The target was the PH domain of Arabidopsis thaliana 3-phosphoinositide-dependent protein kinase 1.

Target sequence: FDSRWQQFLEPGESVLMISAVKKLQKITSKKVQLILTNKPKLIYVDPSKLVVKGNIIWSDNSNDLNVVVTSPSHFKICTPKKVLSFEDAKQRASVWKKAIETLQNR

Starting nanobody (VHH), numbered sequentially along the chain: QVQLVESGGGLVQAGGSLRLSCAASGFSSSIIEIGWYRQAPGKQRELVAAIFLGGFKVYADFVEGRFTISRGNAKNTVYLQMNSLSVEDTAVYYCATQDLTRSGGDYLYWGQGTQVTVSS

The two are predicted to dock like this:
Amino acid sequence: FDSRWQQFLEPGESVLMISAVKKLQKITSKKVQLILTNKPKLIYVDPSKLVVKGNIIWSDNSNDLNVVVTSPSHFKICTPKKVLSFEDAKQRASVWKKAIETLQNR
Amino acid sequence: QVQLVESGGGLVQAGGSLRLSCAASGFSSSIIEIGWYRQAPGKQRELVAAIFLGGFKVYADFVEGRFTISRGNAKNTVYLQMNSLSVEDTAVYYCATQDLTRSGGDYLYWGQGTQVTVSS
């Protein structure tokens, strides 16, 4: 496990999924490290600066976060306030969706 | 060297069962996830199930409770128990894993696959 990511974890917190992905914007994209933990916590990190660029807020309500797979590599995370689009070049869009949904159910 | 070996595929009648095995070797101690994927001719690979180091499991919607993923006693072996098989389950089944000790954990390794054919 790459020690660079340990700084974003609390004691006893374990990574469930981690991947370098592209966060897609209308014209450009940015490389981020997307990290899902058992807290639960879902964050994306600037891998060069090692700073949290966003925390995808997880509510107790299972309806607050919706994941939409648009291709094997592409998925969106939809919250009431925003829609974030990602590309996982390792074709793990469905794994991201199912992992997030499983944590939403408990 | 890194290696994933699938086994347990074959020909089975609809309604039948198969148990697939995935043996992983040559990996460091940083394996977090082992998963099963399938690919039918002309289709994209799709997730079937995945199991994470702490026992957390995920399943694709089409599994509908019919399949169960588990780890063997030697934690580098993963099984997929497939029950109530139908012709739509016909595909090559692959196991895959991520090795986090290489390039910051961005690699996904694939096995060669095992054919599952369900006849009606």

All structures and effects described here were predicted, not measured, and real binding may differ.

The first design made the edit Gln98Phe in CDR3 of the starting template, where the glutamine hydrogen-bonded to target Arg92. With this edit, the binder was predicted to grip the target worse. It could not be placed reliably, but in this background the ring presumably failed to make up for the lost hydrogen bond. The template, meaning the best design so far, stayed as it was.

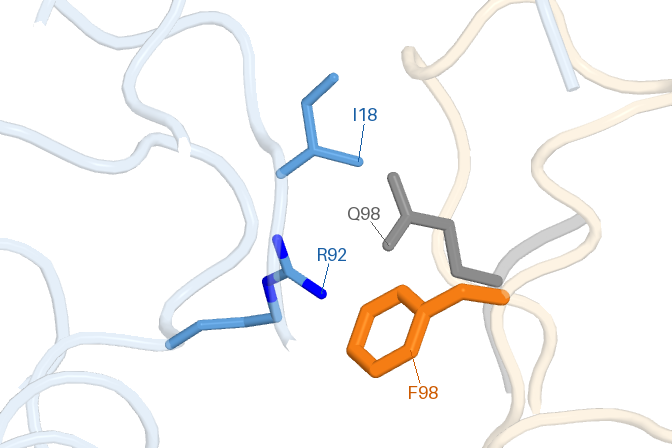
Gln98Phe laid onto the template's pose near target Ile18 and Arg92, with the old side chain gray, the new one orange and target residues blue. In every panel, a dashed line is a polar contact in that particular model; only those that persist from model to model count as bonds in the text.

Next came Val58Glu in CDR2 and Thr101Trp in CDR3. The valine rested against target Lys98 and Ala99, while the threonine only grazed target Phe1. The changes seemed to hurt predicted binding badly and were dropped. No dependable complex emerged. Pressing a carboxylate against the target helix may have been costly, even beside a lysine, though the bulky tryptophan could also have been responsible.

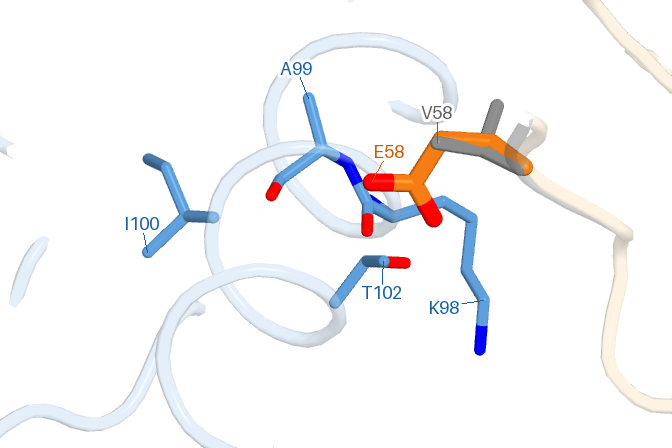
Val58Glu laid onto the template's pose, with target Lys98, Ala99 and Thr102.

Tyr59Met replaced a CDR2 tyrosine that brushed target Lys98. With this edit made, recognition was expected to continue roughly unaltered, so the template kept its tyrosine. Methionine made the same faint contact, suggesting that the ring contributed little to the interface.

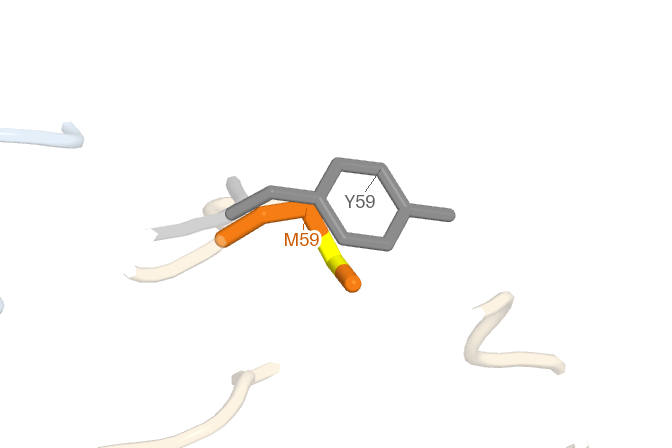
Tyr59Met, with no target residue near enough to be drawn.

Phe52Arg and Phe56Tyr changed two CDR2 rings together. Phe52 lay against target Leu16 and Met17, and Phe56 against target Leu16, Ala99, Thr102 and Leu103. Bearing both substitutions, the binder was predicted to bind less strongly, and neither was kept. Its placement was uncertain. This largely nonpolar patch probably offered little to a charge or an added hydroxyl, but the two effects could not be separated.

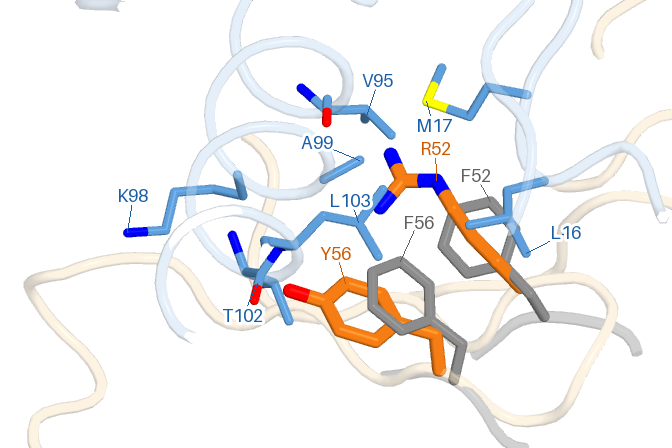
Phe52Arg and Phe56Tyr laid onto the template's pose, with target Leu16, Met17, Ala99 and Leu103.

Tyr107Gly removed a CDR3 side chain that skimmed target Lys90. With it, the modelled binder gripped the target about the same, and the template was unchanged. Glycine still lay just within reach of that lysine, which binder Gln98 now leaned on too. The tyrosine ring was apparently dispensable.

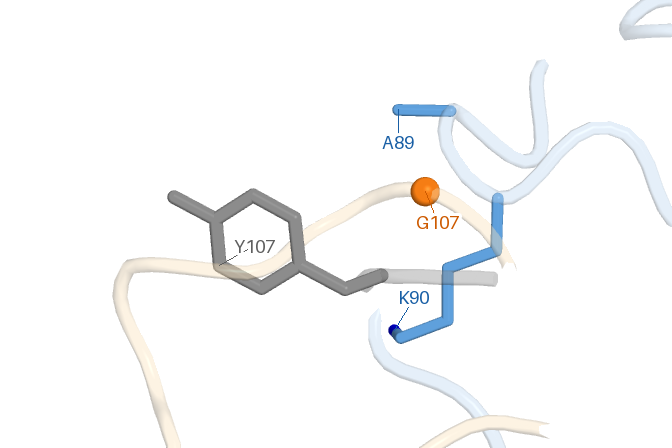
Tyr107Gly near target Ala89 and Lys90, with the old binder laid onto the new pose.

Gly104His added a side chain where CDR3 lightly touched target Arg4 and Gln33. The change seemed to do next to nothing in the prediction and was not adopted. Histidine grazed target Ala20 and Gln33, and binder Ile32 gained contact with target Phe1. These contacts were perhaps too peripheral to matter.

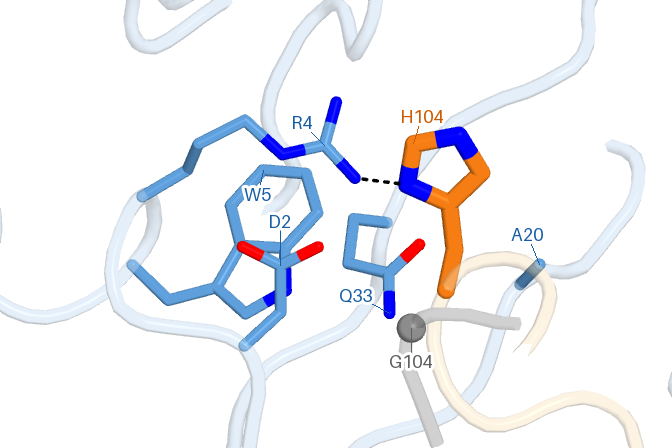
Gly104His with target Arg4, Ala20 and Gln33.

Another design paired Tyr59Pro with Leu108Arg. The tyrosine had only marginal contact with target Lys98, whereas the CDR3 leucine sat against target Lys90 and Arg92. With both edits made, recognition was expected to deteriorate sharply, and the template stood. There was no trustworthy pose to inspect. Arginine may have been repelled by the two basic residues, and proline may have distorted the binder's backbone.

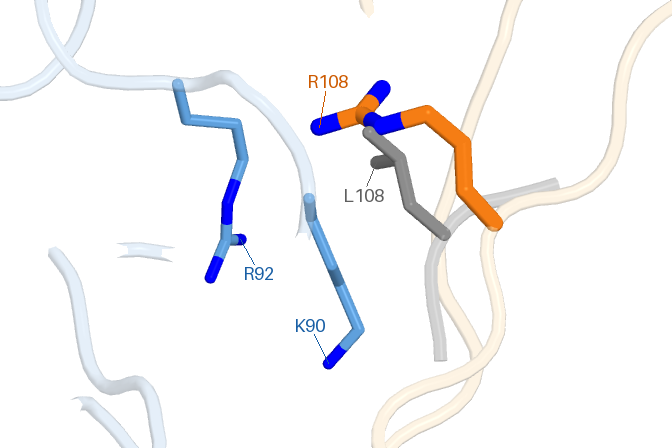
Leu108Arg with target Lys90 and Arg92.

Glu33Gln came with Val58Ala. The CDR1 glutamate formed a salt bridge with target Arg92, and the valine covered target Lys98 and Ala99. Bearing these substitutions, the binder was computed to bind far less strongly, so both were discarded. Its position was unresolved. Glutamine gave up the charge and alanine gave up nonpolar surface, either of which could account for the drop.

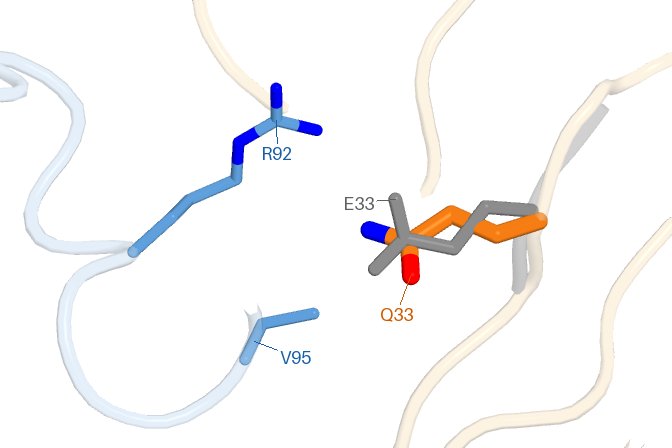
Glu33Gln laid onto the template's pose, with target Arg92 and Val95.

Phe56Arg and Thr101Val followed, replacing the ring that spanned target Leu16, Ala99, Thr102 and Leu103 and the threonine at the edge of target Phe1. With these edits, the predicted grip was much worse, and neither was retained. No clear binding arrangement appeared. A charge on that hydrophobic patch was the likelier culprit, although the valine was not tested alone.

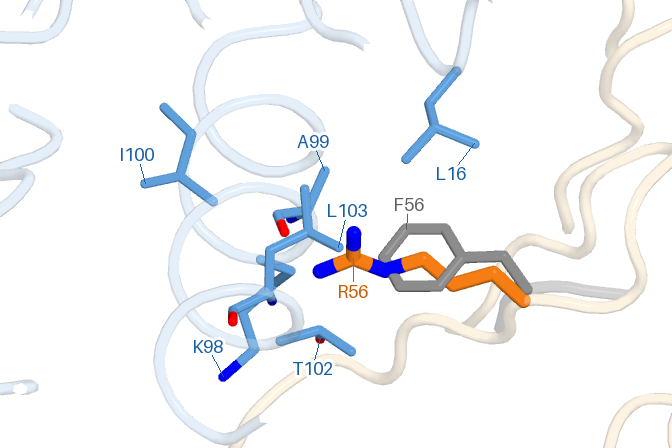
Phe56Arg laid onto the template's pose, with target Leu16, Ala99, Thr102 and Leu103.

Leu100Met and Tyr107Ile both fell in CDR3, where the leucine rested on target Ile18 and the tyrosine brushed target Lys90. The changes seemed to help predicted binding, and this design became the template. Methionine only grazed target Ile18 and Gln33, and isoleucine made no consistent contact. The contacts did not explain the gain, and neither edit could be credited alone.

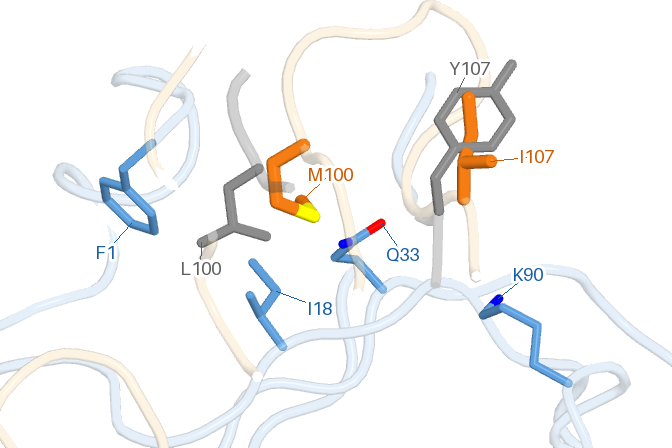
Leu100Met and Tyr107Ile with target Phe1, Ile18, Gln33 and Lys90.

On that template, Ile32Phe was combined with Asp106His. The CDR1 isoleucine just reached target Ile18. The CDR3 aspartate hydrogen-bonded to the target's Ser19 side chain and the backbone of Ser19 and Ala20, and also lay against its Lys90. With the pair introduced, recognition was expected to deteriorate, so it was set aside. Phenylalanine settled on target Val15 and Leu16, while histidine touched target Ala20 and made a backbone hydrogen bond with target Lys90. Losing the aspartate's hydrogen bonds plausibly outweighed the new contacts.

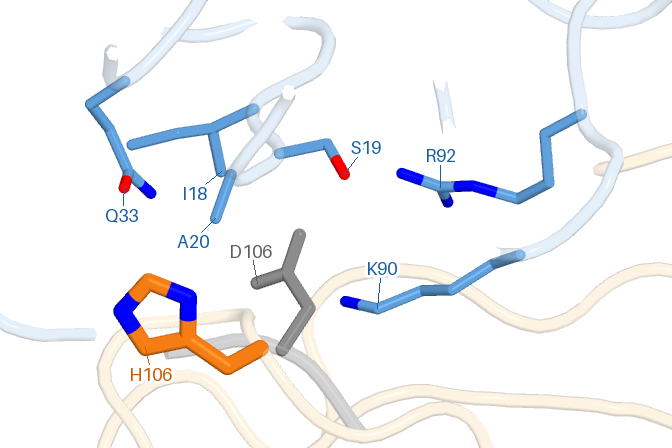
Asp106His with target Ser19, Ala20 and Lys90.

Leu108Glu was tried alone, replacing the leucine that leaned on target Lys90. Bearing this substitution, the binder was predicted to bind much less strongly, and leucine stayed. The variant had no reliable pose. An acid might look attractive beside a lysine, but lysine also has a long hydrocarbon stem, and nonpolar packing against it probably mattered more here.

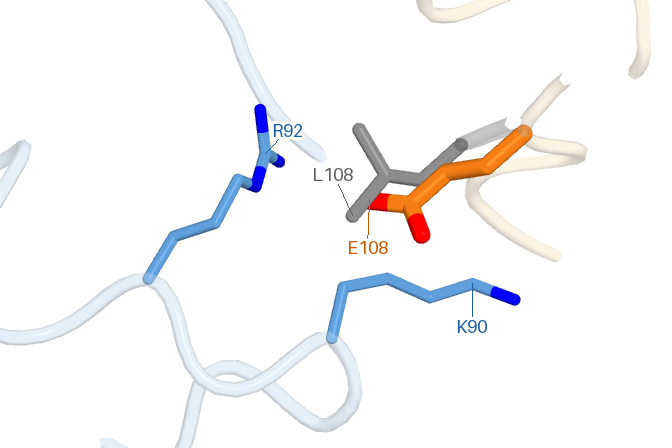
Leu108Glu with target Lys90 and Arg92.

Tyr59Ile and Leu108Tyr revisited the tyrosine that grazed target Lys98 and the leucine against target Lys90. With them, the modelled binder gripped the target far worse, leaving the template as it was. New contacts could not be assigned. Since binder position 59 had tolerated methionine, a poor fit of the larger tyrosine at 108 was a reasonable suspicion, though isoleucine was not cleared.

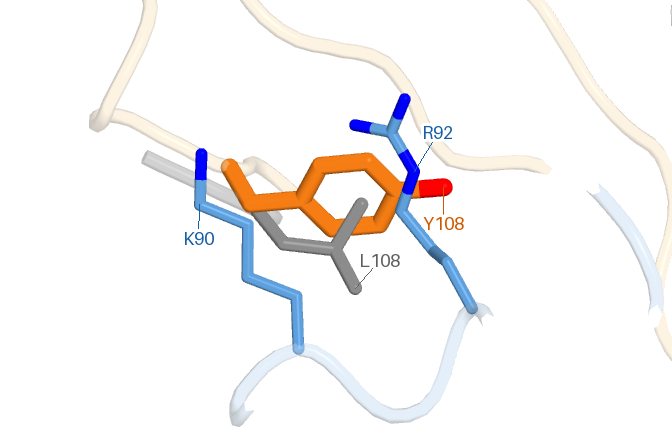
Leu108Tyr with target Lys90 and Arg92.

Phe52Leu changed the CDR2 ring that, in this template, sat on target Met17 and Val95. The change seemed to help predicted binding greatly and was carried forward. Leucine kept both contacts. Its neighbor, binder Leu53, now nestled against target Val15 and Leu16 and formed a backbone-to-backbone hydrogen bond with Leu16. The smaller, still hydrophobic side chain probably let CDR2 settle closer to the target strand.

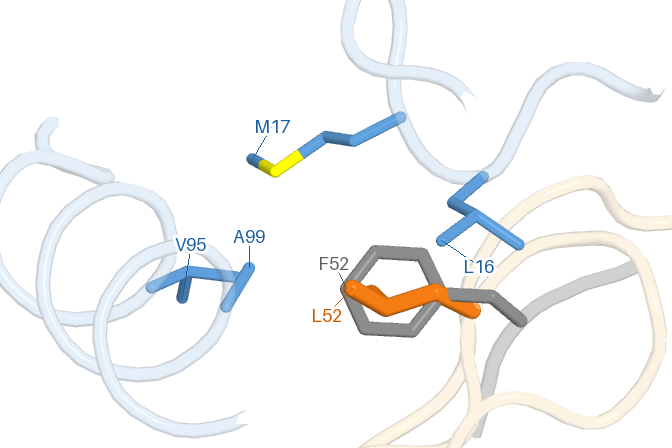
Phe52Leu with target Leu16, Met17, Val95 and Ala99.

Gly54Gln altered a nearby CDR2 residue with no lasting target contact. With this edit made, recognition was expected to improve, and it joined the template. Glutamine reached target Ser14 and Leu16, likely extending the interface over surface that glycine could not cover.

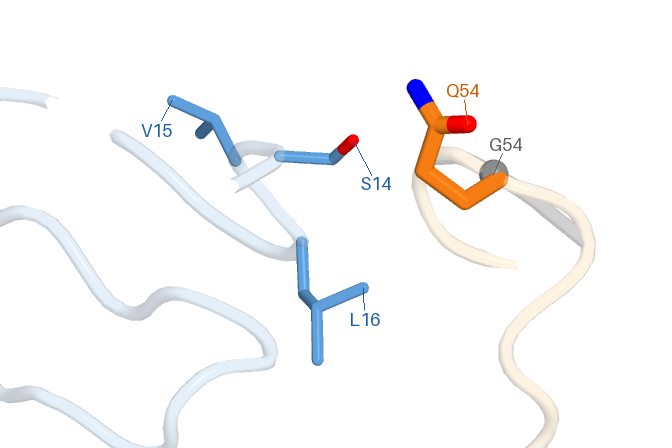
Gly54Gln with target Ser14, Val15 and Leu16.

Gln98Phe was then tried on the updated template, where the glutamine lay against target Lys90 and Arg92 and hydrogen-bonded to the latter. Bearing the substitution, the binder was predicted to bind more strongly, and it became the template. Phenylalanine lost the hydrogen bond but stayed against both residues, perhaps covering their long side chains better. The same edit had hurt in the starting design, so its value apparently depended on the intervening edits.

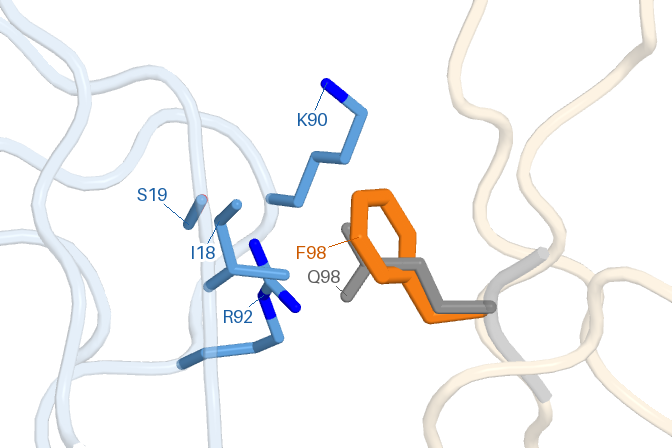
Gln98Phe with target Ile18, Ser19, Lys90 and Arg92.

Leu52Gly and Leu53Val shortened adjacent CDR2 side chains. Leu52 contacted target Met17 and Val95, while Leu53 contacted target Val15 and Leu16 and made the backbone hydrogen bond. With both edits, the computed grip was far worse, so the leucines stayed. The complex was poorly defined. Glycine probably left a gap and loosened the loop, and the branched valine may have disturbed the backbone pairing.

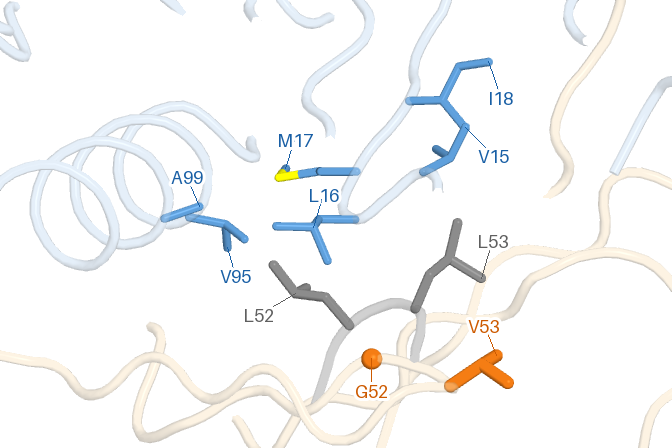
Leu52Gly and Leu53Val with target Val15, Leu16, Met17 and Val95.

Phe56His and Val58Ala changed the ring on target Leu16, Ala99, Thr102 and Leu103 and the valine on target Lys98 and Ala99. The changes seemed to hurt predicted binding severely and were rejected. No convincing pose was found. Both replacements were smaller, and histidine more polar, so the pair likely covered the target helix less well.

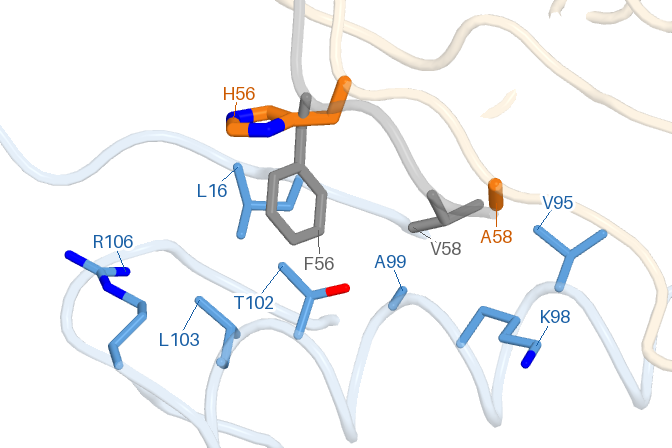
Phe56His and Val58Ala with target Leu16, Lys98, Ala99, Thr102 and Leu103.

Ser28Thr was paired with Asp106Glu. The CDR1 serine had no regular target contact, while the aspartate now lay against target Lys90, forming a salt bridge and a backbone hydrogen bond. With these edits made, recognition was expected to improve, and both were kept. Threonine remained off the interface. Glutamate lost the salt bridge but kept the backbone bond, rested on target Ser19 and Ala20, and hydrogen-bonded to the Ala20 backbone. Binder Leu53 also picked up target Phe1, and binder Phe98 target Ser19. The acid's longer reach was a plausible explanation, although neither edit was isolated.

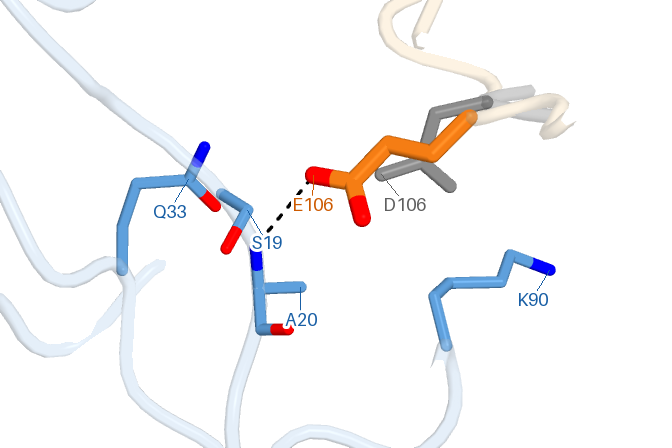
Asp106Glu with target Ser19, Ala20, Gln33 and Lys90.

That design was the best of the series, with a confidently modelled interface and far better predicted binding than the start. It carried Ser28Thr, Phe52Leu, Gly54Gln, Gln98Phe, Leu100Met, Asp106Glu and Tyr107Ile.

Final sequence: QVQLVESGGGLVQAGGSLRLSCAASGFTSSIIEIGWYRQAPGKQRELVAAILLQGFKVYADFVEGRFTISRGNAKNTVYLQMNSLSVEDTAVYYCATFDMTRSGGEILYWGQGTQVTVSS

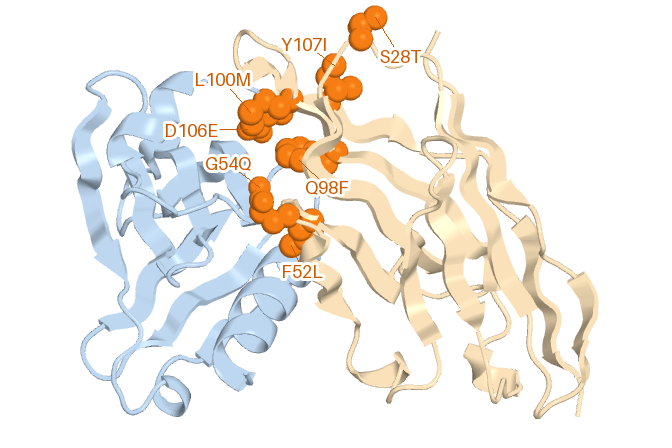
The whole final complex, with the target pale blue, the binder pale orange and side chains that differ from the start as orange spheres.

Overall, the predictions favored a snug, mostly hydrophobic CDR2 across the target's Leu16 and Met17 strand and its Val95 to Leu103 helix. On the binder, that meant leucine at 52 and 53, phenylalanine at 56 and valine at 58, with glutamine at 54 extending the edge. Framework Leu47 and Asp61, never varied, added packing on the helix and a salt bridge to target Lys98, respectively.

Around target Lys90 and Arg92, the predictions favored a mix of charge and nonpolar packing. Binder Glu33 paired with the arginine, an acid at 106 reached the backbone of target Ala20, and Leu108 lay against the lysine. Phenylalanine at binder position 98 was preferred only in the later template.

The designs predicted to do worse put charges at binder positions 52, 56, 58 or 108, shrank 53, 56 or 58, stripped 52 to glycine, enlarged 108 to tyrosine, or removed the acids at 33 or 106. Of those warnings, only Leu108Glu rested on a single edit. Binder positions 59, 104 and 107 each tolerated a substitution and appeared to carry little of the interface.